A phenylalanine, set on a helix between a glycine and a pair of basic residues, marked the site studied on nickel-responsive regulator 1 from an unclassified Candidatus Micrarchaeota archaeon. The binder was a nanobody of 113 residues, numbered here sequentially along its chain. All structures were computed, and the effect of each change was inferred from a model's assessment of the interface rather than measured.

Target: MSNIISISLNEKMLKELDRLRTEMGFSSRSEIIRSALRFMAQETQRKAHPGEAIYIIVYSDSPSFGKVVHGFKRLISAHLHSHLNSGKCMELIIAKGDGKQLSLLAKALLSCKGMEYSKFIYL

Starting nanobody: QVQLQESGGGLVQAGGSLRLSCAASGNLDPDEPLGWYRQAPGKEREFVAAILAAGIAFYADSVKGRFTISRDNAKNTVYLQMNSLKPEDTAVYYCASVLEGYWGQGTQVTVSS

Folding the sequences together gives this model.
Amino acid sequence: MSNIISISLNEKMLKELDRLRTEMGFSSRSEIIRSALRFMAQETQRKAHPGEAIYIIVYSDSPSFGKVVHGFKRLISAHLHSHLNSGKCMELIIAKGDGKQLSLLAKALLSCKGMEYSKFIYL
Amino acid sequence: QVQLQESGGGLVQAGGSLRLSCAASGNLDPDEPLGWYRQAPGKEREFVAAILAAGIAFYADSVKGRFTISRDNAKNTVYLQMNSLKPEDTAVYYCASVLEGYWGQGTQVTVSS
């Protein structure tokens, strides 16, 4: 069942909504709003919970990172390491565990010196 | 099976120090991360500190700079040195094997103002 609502946006916000809709390829204002709500729902679940998680980090050279991955290896099902053209390192890690285990892995990764970007996705 | 036994809790005045110990017995994985959690009355158990077998330590923001976690891999023992204690540090402190999910019985730390 579909429900219809009305919302009020100032001119600056409306222009930004339409810009993003076009840039991201959404067919309607309703579609981008639905997508934004799904994204926000995922972000409010940023607290770890049992299941799988994806960790994406970019950092300057850090000798601690390999030790962190090794210490949590029993949780990690996939690990991609890449050297970027900028000389930075990128890590993509897929892990499975309970919420406390996944939260501690996130904290351990954030403890790596030279952290420049992090994204944690709890699936 | 792993058993964890905490010791070193007690009553201390604010600004004081305590050192907690946790001895692990049984077949602990040599690579197992060990840590400390705490639970104040009426609150959820919260992370305090953890340390890898390789010696890399991490801390909750509320204790960073005041607490130091260390481990002796030969003795399967983890320590928590707690300095500059505050009344809000009052809690039952639990030792944990993080990935295997074993918990100790807890030791009370009470910090008086």
């Amino acid at each position: 069942m579909s429900n219809i609502i009305s919302i009020s946006l100032n001119e600056k916000m409306l222009k930004e909504l339409d810009r993003l809709r076009t840039e991201m390829g959404f067919s309607s204002r309703s579609e981008i709003i639905r997508s934004a709500l799904r994204f926000m729902a995922q972000e409010t679940q940023r607290k770890a919970h049992p299941g799988e998680a994806i960790y994406i980090i970019v950092y300057s050279d850090s000798p601690s990172f390999g030790k962190v991955v090794h210490g949590f290896k029993r949780l990690i099902s996939a690990h991609l390491h890449s050297h970027l053209n900028s000389g930075k390192c990128m890590e993509l890690i897929i892990a499975k565990g309970d919420g406390k285990q996944l939260s501690l892995l996130a904290k351990a990764l954030l403890s790596c010196k030279g952290m420049e970007y992090s994204k944690f996705i709890y699936l | 099976q792993v058993q964890l036994q905490e010791s070193g809790g007690g009553l201390v005045q604010a600004g004081g120090s305590l050192r907690l110990s946790c001895a692990a017995s049984g077949n602990l994985d040599p690579d197992e991360p060990l840590g400390w959690y705490r639970q104040a009355p009426g609150k959820e158990r919260e992370f305090v500190a953890a340390i890898l077998a390789a010696g890399i330590a991490f801390y909750a923001d509320s204790v960073k700079g005041r607490f130091t976690i260390s481990r002796d891999n030969a003795k399967n023992t983890v320590y928590l040195q707690m300095n500059s204690l505050k009344p809000e540090d009052t809690a039952v402190y639990y030792c944990a094997s993080v990935l295997e999910g074993y918990w100790g019985q807890g030791t009370q730390v009470t910090v008086s103002s």

That phenylalanine, F72, formed a nonpolar patch with the target's V68, L75, L104 and A108, bordered by the positive charges of K67, K73, R74 and K107. In the starting model, the binder's CDR2 and CDR3 loops covered the patch, while its acidic D29, D31, E32 and E100 paired with K73 or R74. Each mutant was built on the best design so far, called the baseline.

## Mutant 1: F58G

F58G was expected to weaken binding severely. In CDR2, the binder's F58 had lain against the target's F72, L104, K107 and A108; with glycine, no reliable complex emerged. Removing the ring probably emptied a central part of the interface and may also have loosened the backbone.

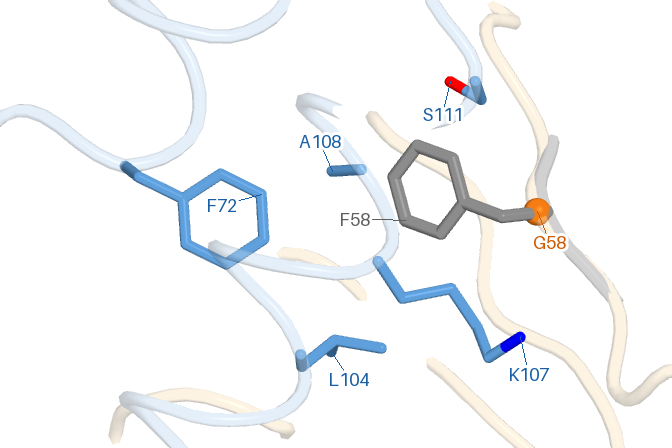
F58G, overlaid on the earlier pose near F72, L104, K107 and A108, with the old side chain gray, the new one orange and target residues blue. In every panel, a dashed line is a polar contact in that particular model; the discussion ignores those that don't recur across predictions.

## Mutant 2: I56S

I56S lowered the predicted affinity. The CDR2 isoleucine had rested on the target's S64 and K67, whereas serine only grazed K67, and the binder's nearby A54 lost its contact too. A small polar group seemed a poor cover for the lysine's hydrocarbon stem.

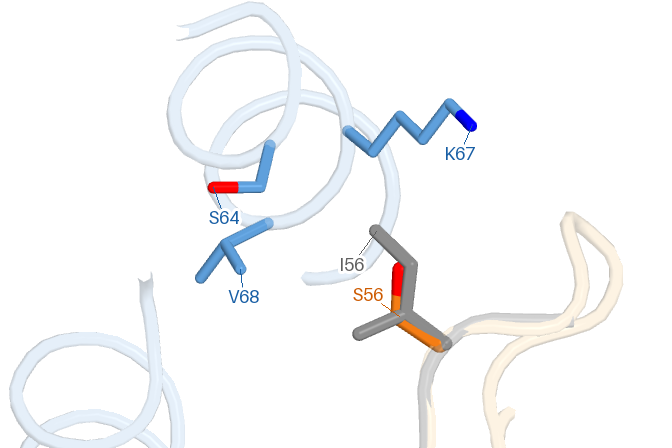
I56S beside the target's S64, K67 and V68.

## Mutant 3: L99N

With L99N in place, the binder was predicted to outbind the baseline, and it became the new one. The CDR3 leucine had touched the target's F72, R74 and L75. Asparagine gave up F72 but kept the others, along with a backbone hydrogen bond to Q101, and added a hydrogen bond to the backbone of G71. That polar anchor may have outweighed the loss of the salt bridge from the binder's E32 to R74.

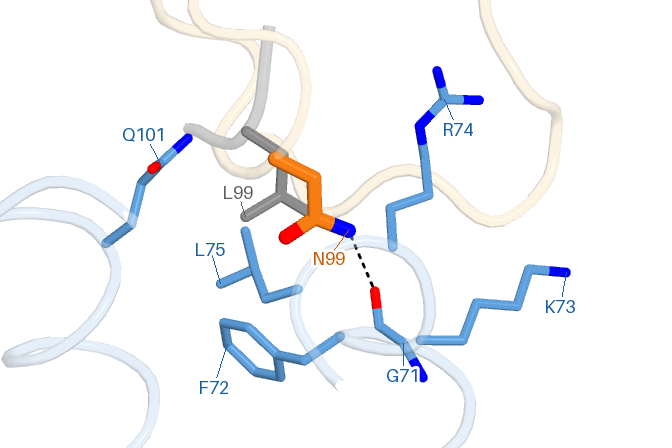
L99N among the target's G71, F72, R74, L75 and Q101.

## Mutant 4: V98I/E100D

Introducing V98I/E100D into CDR3 increased the computed affinity, and both changes were kept. Isoleucine retained valine's contacts with the target's Q101 and L104 and also reached F72, while the shorter aspartate preserved the salt bridge to R74. The binder's E32 regained its own bridge to R74. A snugger loop was a plausible cause, though neither change was tested alone.

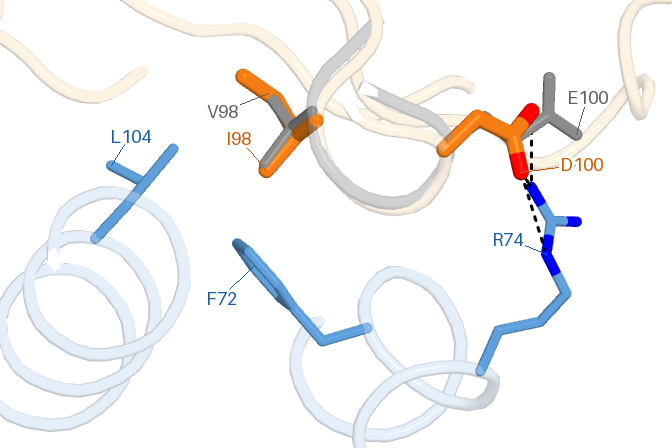
V98I/E100D with the target's F72, R74 and L104.

## Mutant 5: D31N/F58V/Y59T

Under D31N/F58V/Y59T, predicted binding deteriorated sharply, and the model found no convincing placement. The binder's D31 had engaged the target's H70 and K73, F58 had touched A108 and S111, and the backbone of Y59 had hydrogen-bonded to K107. Losing the ring at 58 recalled F58G, but the lost charge or tyrosine could also have mattered.

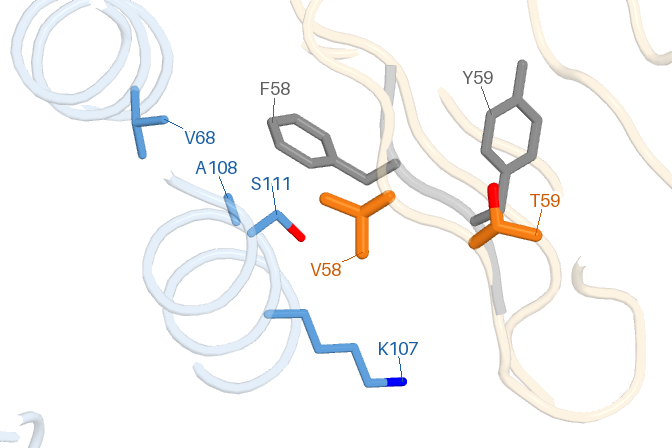
F58V/Y59T near the target's V68, K107, A108 and S111.

## Mutant 6: A54S/I56W/N99L

For the binder carrying A54S/I56W/N99L, modelled association was favored over the baseline, which it replaced. Tryptophan kept isoleucine's contacts with the target's S64 and K67 and spread onto V68, A108, S111 and C112. Serine 54 hardly met K67, and the restored leucine gave up the hydrogen bond to G71. The broad indole, spanning both helices, was the likeliest source of the gain, although it was not isolated.

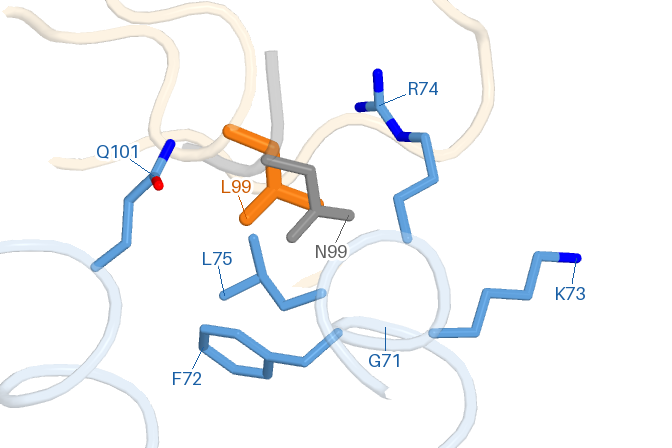
N99L beside the target's G71, F72, R74, L75 and Q101.

## Mutant 7: E32W/L52Y/F58M

E32W/L52Y/F58M was expected to impair binding greatly, and it yielded no dependable pose. The binder lost the acid that paired with the target's R74, the leucine lying on K67 and G71, and the ring over L104, K107 and A108. Flexible methionine may have been a poor substitute for that ring, or the new aromatics may have crowded the interface.

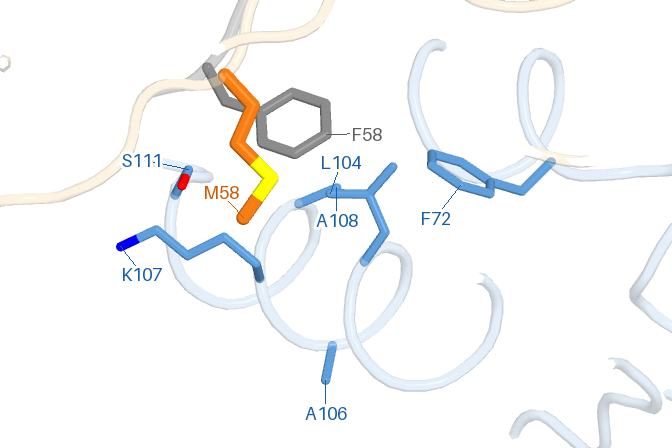
F58M, superimposed on the earlier pose near the target's F72, L104, K107 and A108.

## Mutant 8: E32D/I98V/L99N

E32D/I98V/L99N weakened the predicted affinity. The shortened CDR1 acid no longer reached the target's R74, while valine 98 still touched L104. Asparagine 99 lost leucine's contacts with F72 and L75, this time without forming the hydrogen bond to G71. Its earlier benefit apparently depended on its surroundings.

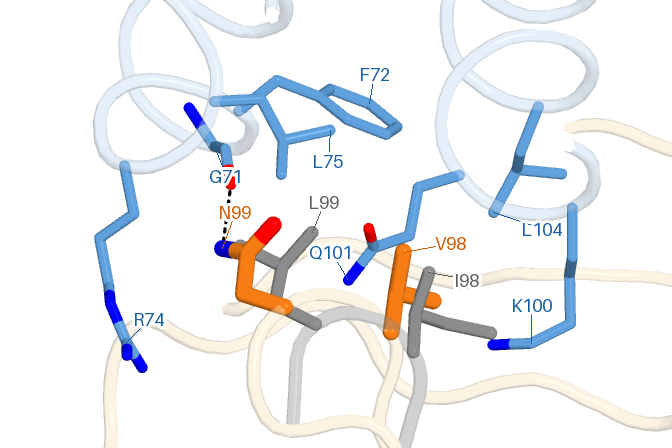
L99N and I98V near the target's G71, F72, L75, Q101 and L104.

## Mutant 9: D31T/S54Y/W56T

With D31T/S54Y/W56T in place, the binder appeared in the model to fall far short of the baseline. Threonine 31 traded a salt bridge with the target's K73 for a hydrogen bond to R74, and tyrosine 54 settled on K67. Threonine 56 merely brushed S111, and the loss of tryptophan's wide footprint was probably the main cost.

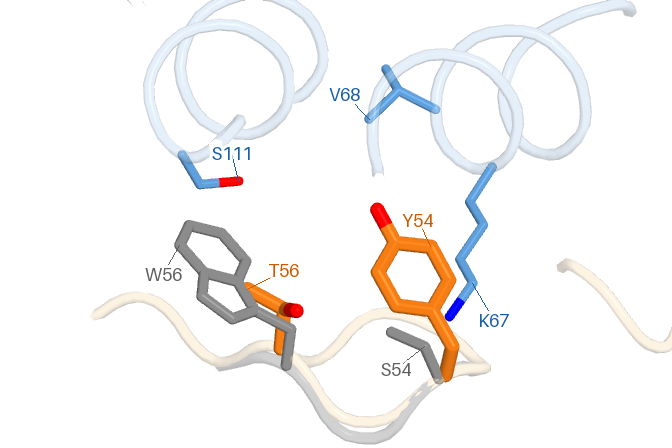
W56T and S54Y near the target's K67, V68 and S111, with the old binder laid onto the new pose.

## Mutant 10: D31S/W56Y/I98R

Introducing D31S/W56Y/I98R greatly decreased the computed affinity and left the pose uncertain. The changes removed the salt bridge to the target's K73, shrank the ring at 56 and put a positive charge where isoleucine had met L104. Arginine seemed ill suited to a nonpolar spot on a basic surface, but its share could not be separated.

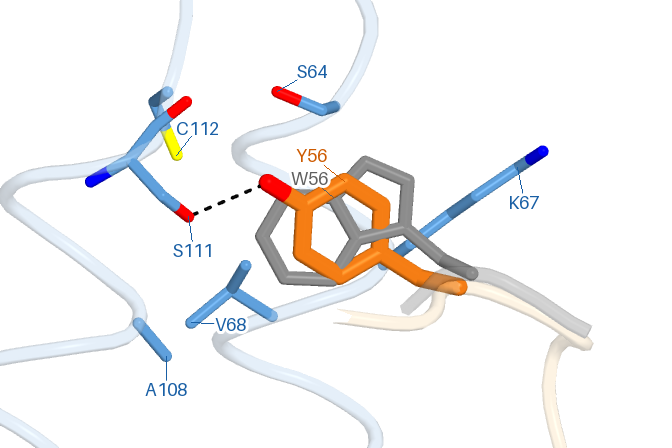
W56Y with the target's S64, K67, V68, A108, S111 and C112.

## Mutant 11: S54D/L99S

Predicted binding fell steeply with S54D/L99S. Aspartate 54 formed a salt bridge with the target's K67, but the binder's W56 lost contact with K67 and A108. Serine 99 kept L75 and the backbone bond to Q101 while losing F72 and R74. An exposed ion pair apparently could not repay the lost packing.

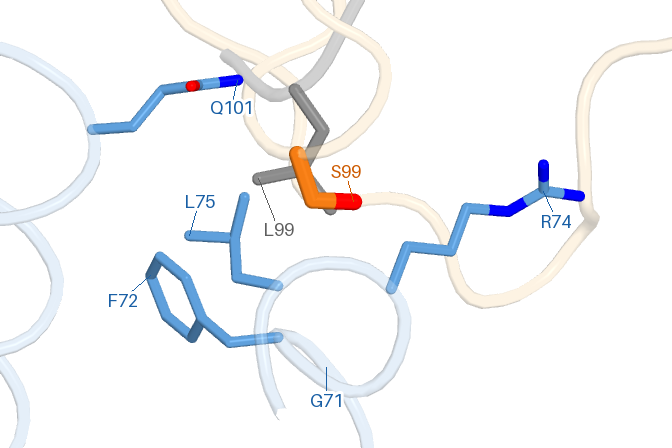
L99S near the target's F72, R74, L75 and Q101.

## Mutant 12: F58L/Y59Q/L99D

For the binder carrying F58L/Y59Q/L99D, modelled association was strongly disfavored. Leucine 58 fell short of the target's L104, and the backbone bond from 59 to K107 disappeared. Aspartate 99 kept leucine's contacts and added a hydrogen bond to the backbone of R74, but holding a charge against F72 and L75 may have been costly.

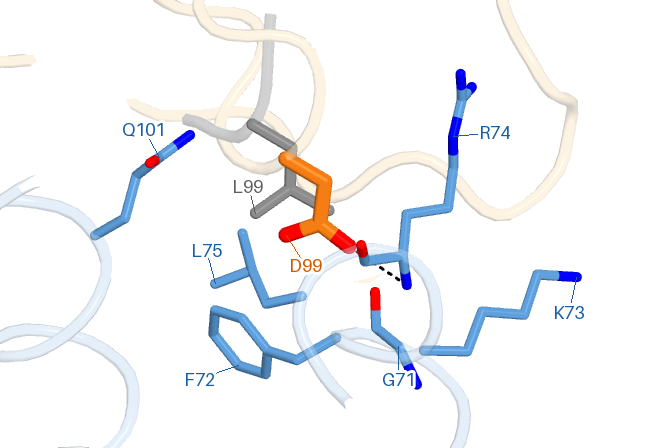
L99D among the target's F72, R74, L75 and Q101.

## Mutant 13: A53S/W56T/L99N

A53S/W56T/L99N was expected to weaken binding markedly, and no trustworthy complex was obtained. The binder's A53 had made no lasting contact, so the likelier cause was the replacement of W56 and L99, large nonpolar side chains on either side of the interface, with smaller or more polar ones.

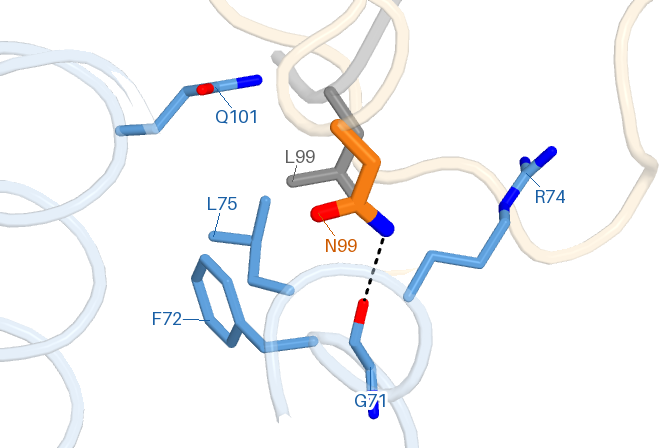
L99N beside the target's G71, F72, R74, L75 and Q101.

## Mutant 14: D29F/E32G/I98V

D29F/E32G/I98V improved the predicted affinity and became the baseline. Both CDR1 changes gave up salt bridges to the target's R74, the binder's D31 lost its bridge to K73, and phenylalanine 29 found no steady partner. However, the binder's P33 now lay on F72 and L104, and valine 98 touched K100 and Q101 as well as L104. Glycine may have let CDR1 settle onto the nonpolar patch, though no change could be credited alone.

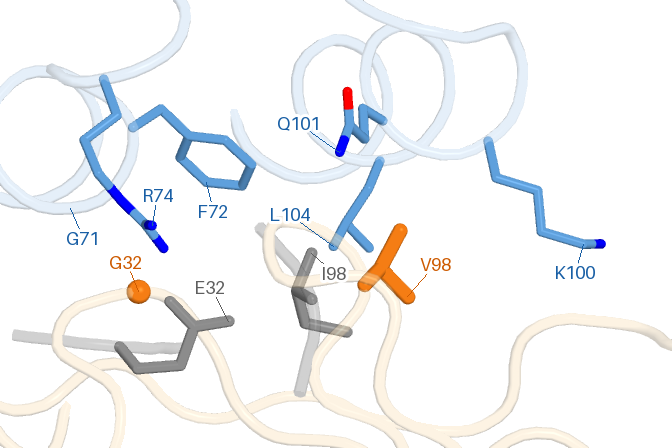
I98V and E32G with the target's G71, F72, R74, K100, Q101 and L104.

## Mutant 15: Y59F

With Y59F in place, the binder was predicted roughly to match the baseline, and tyrosine was retained. This CDR2 position bonded to the target's K107 through its backbone in both designs, so the hydroxyl seemed dispensable.

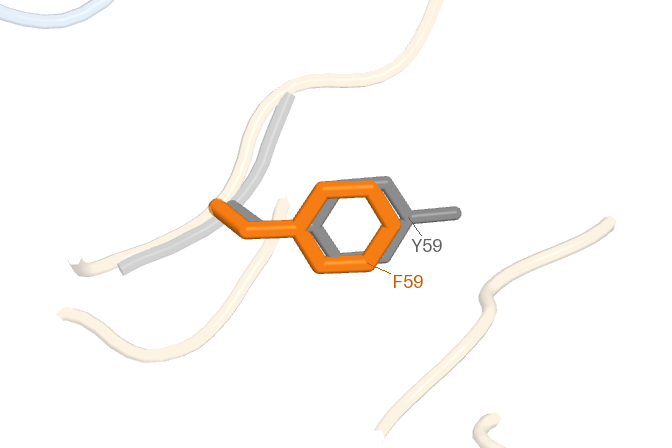
Y59F, with no target residue close enough to be drawn.

## Mutant 16: L52D/D100L

Introducing L52D/D100L cut the computed affinity drastically, leaving no well-defined pose. The binder's L52 had leaned on the target's K67, and D100 had paired with R74. The exchange probably put a charge near the nonpolar V68 and F72 while removing the remaining salt bridge to the arginine.

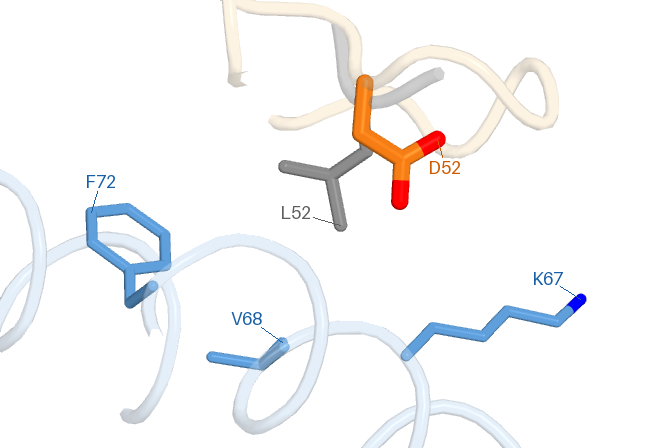
L52D, overlaid on the earlier pose near the target's K67, V68 and F72.

## Mutant 17: G32E/A53S/W56I

Under G32E/A53S/W56I, predicted binding deteriorated. Glutamate 32 restored a salt bridge to the target's R74, and serine 53 stayed clear of the interface. Isoleucine 56 held S64, K67 and V68 but not A108, S111 or C112, and the binder's Y59 and D61 lost their bonds to K107. The recovered ion pair seemed worth less than the lost hold on that helix.

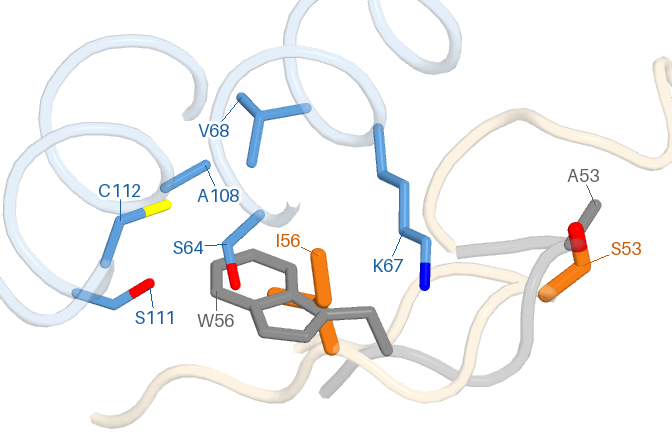
W56I and A53S near the target's S64, K67, V68, A108, S111 and C112.

## What the target asked of a binder

The best design was mutant 14, which differed from the start by D29F/E32G/A54S/I56W/E100D. It had a confidently modelled interface and was predicted to bind far better than the starting nanobody.

Final nanobody: QVQLQESGGGLVQAGGSLRLSCAASGNLFPDGPLGWYRQAPGKEREFVAAILASGWAFYADSVKGRFTISRDNAKNTVYLQMNSLKPEDTAVYYCASVLDGYWGQGTQVTVSS

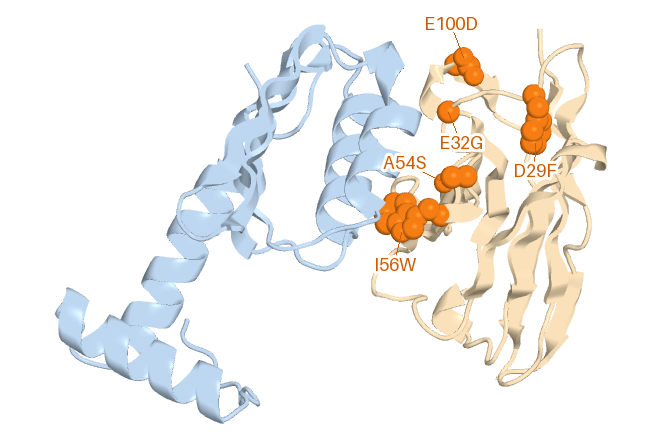
The final complex, with the target pale blue, the binder pale orange and the side chains that differ from the start shown as orange spheres.

The predictions favored broad nonpolar coverage, above all from two aromatic residues in the binder's CDR2: tryptophan at 56, spanning the target from S64 to C112, and phenylalanine at 58, over L104, K107 and A108. Every mutant that shrank either position fared worse, although most carried other changes. The binder's P33, F47 and L52 completed the cover.

In CDR3, the predictions favored valine or isoleucine at 98 and leucine at 99, both with backbone bonds to the target's Q101. Asparagine at 99 helped in one setting, where it bonded to G71. At the rim, the best design paired the binder's D100 with R74 and D61 with K107, whereas the CDR1 salt bridges appeared expendable and position 59 accepted either tyrosine or phenylalanine.

The choices to avoid, as far as the combined changes could show, were charges at 52, 98 or 99, a small side chain at 99, and any gain of an exposed salt bridge at the expense of nonpolar packing.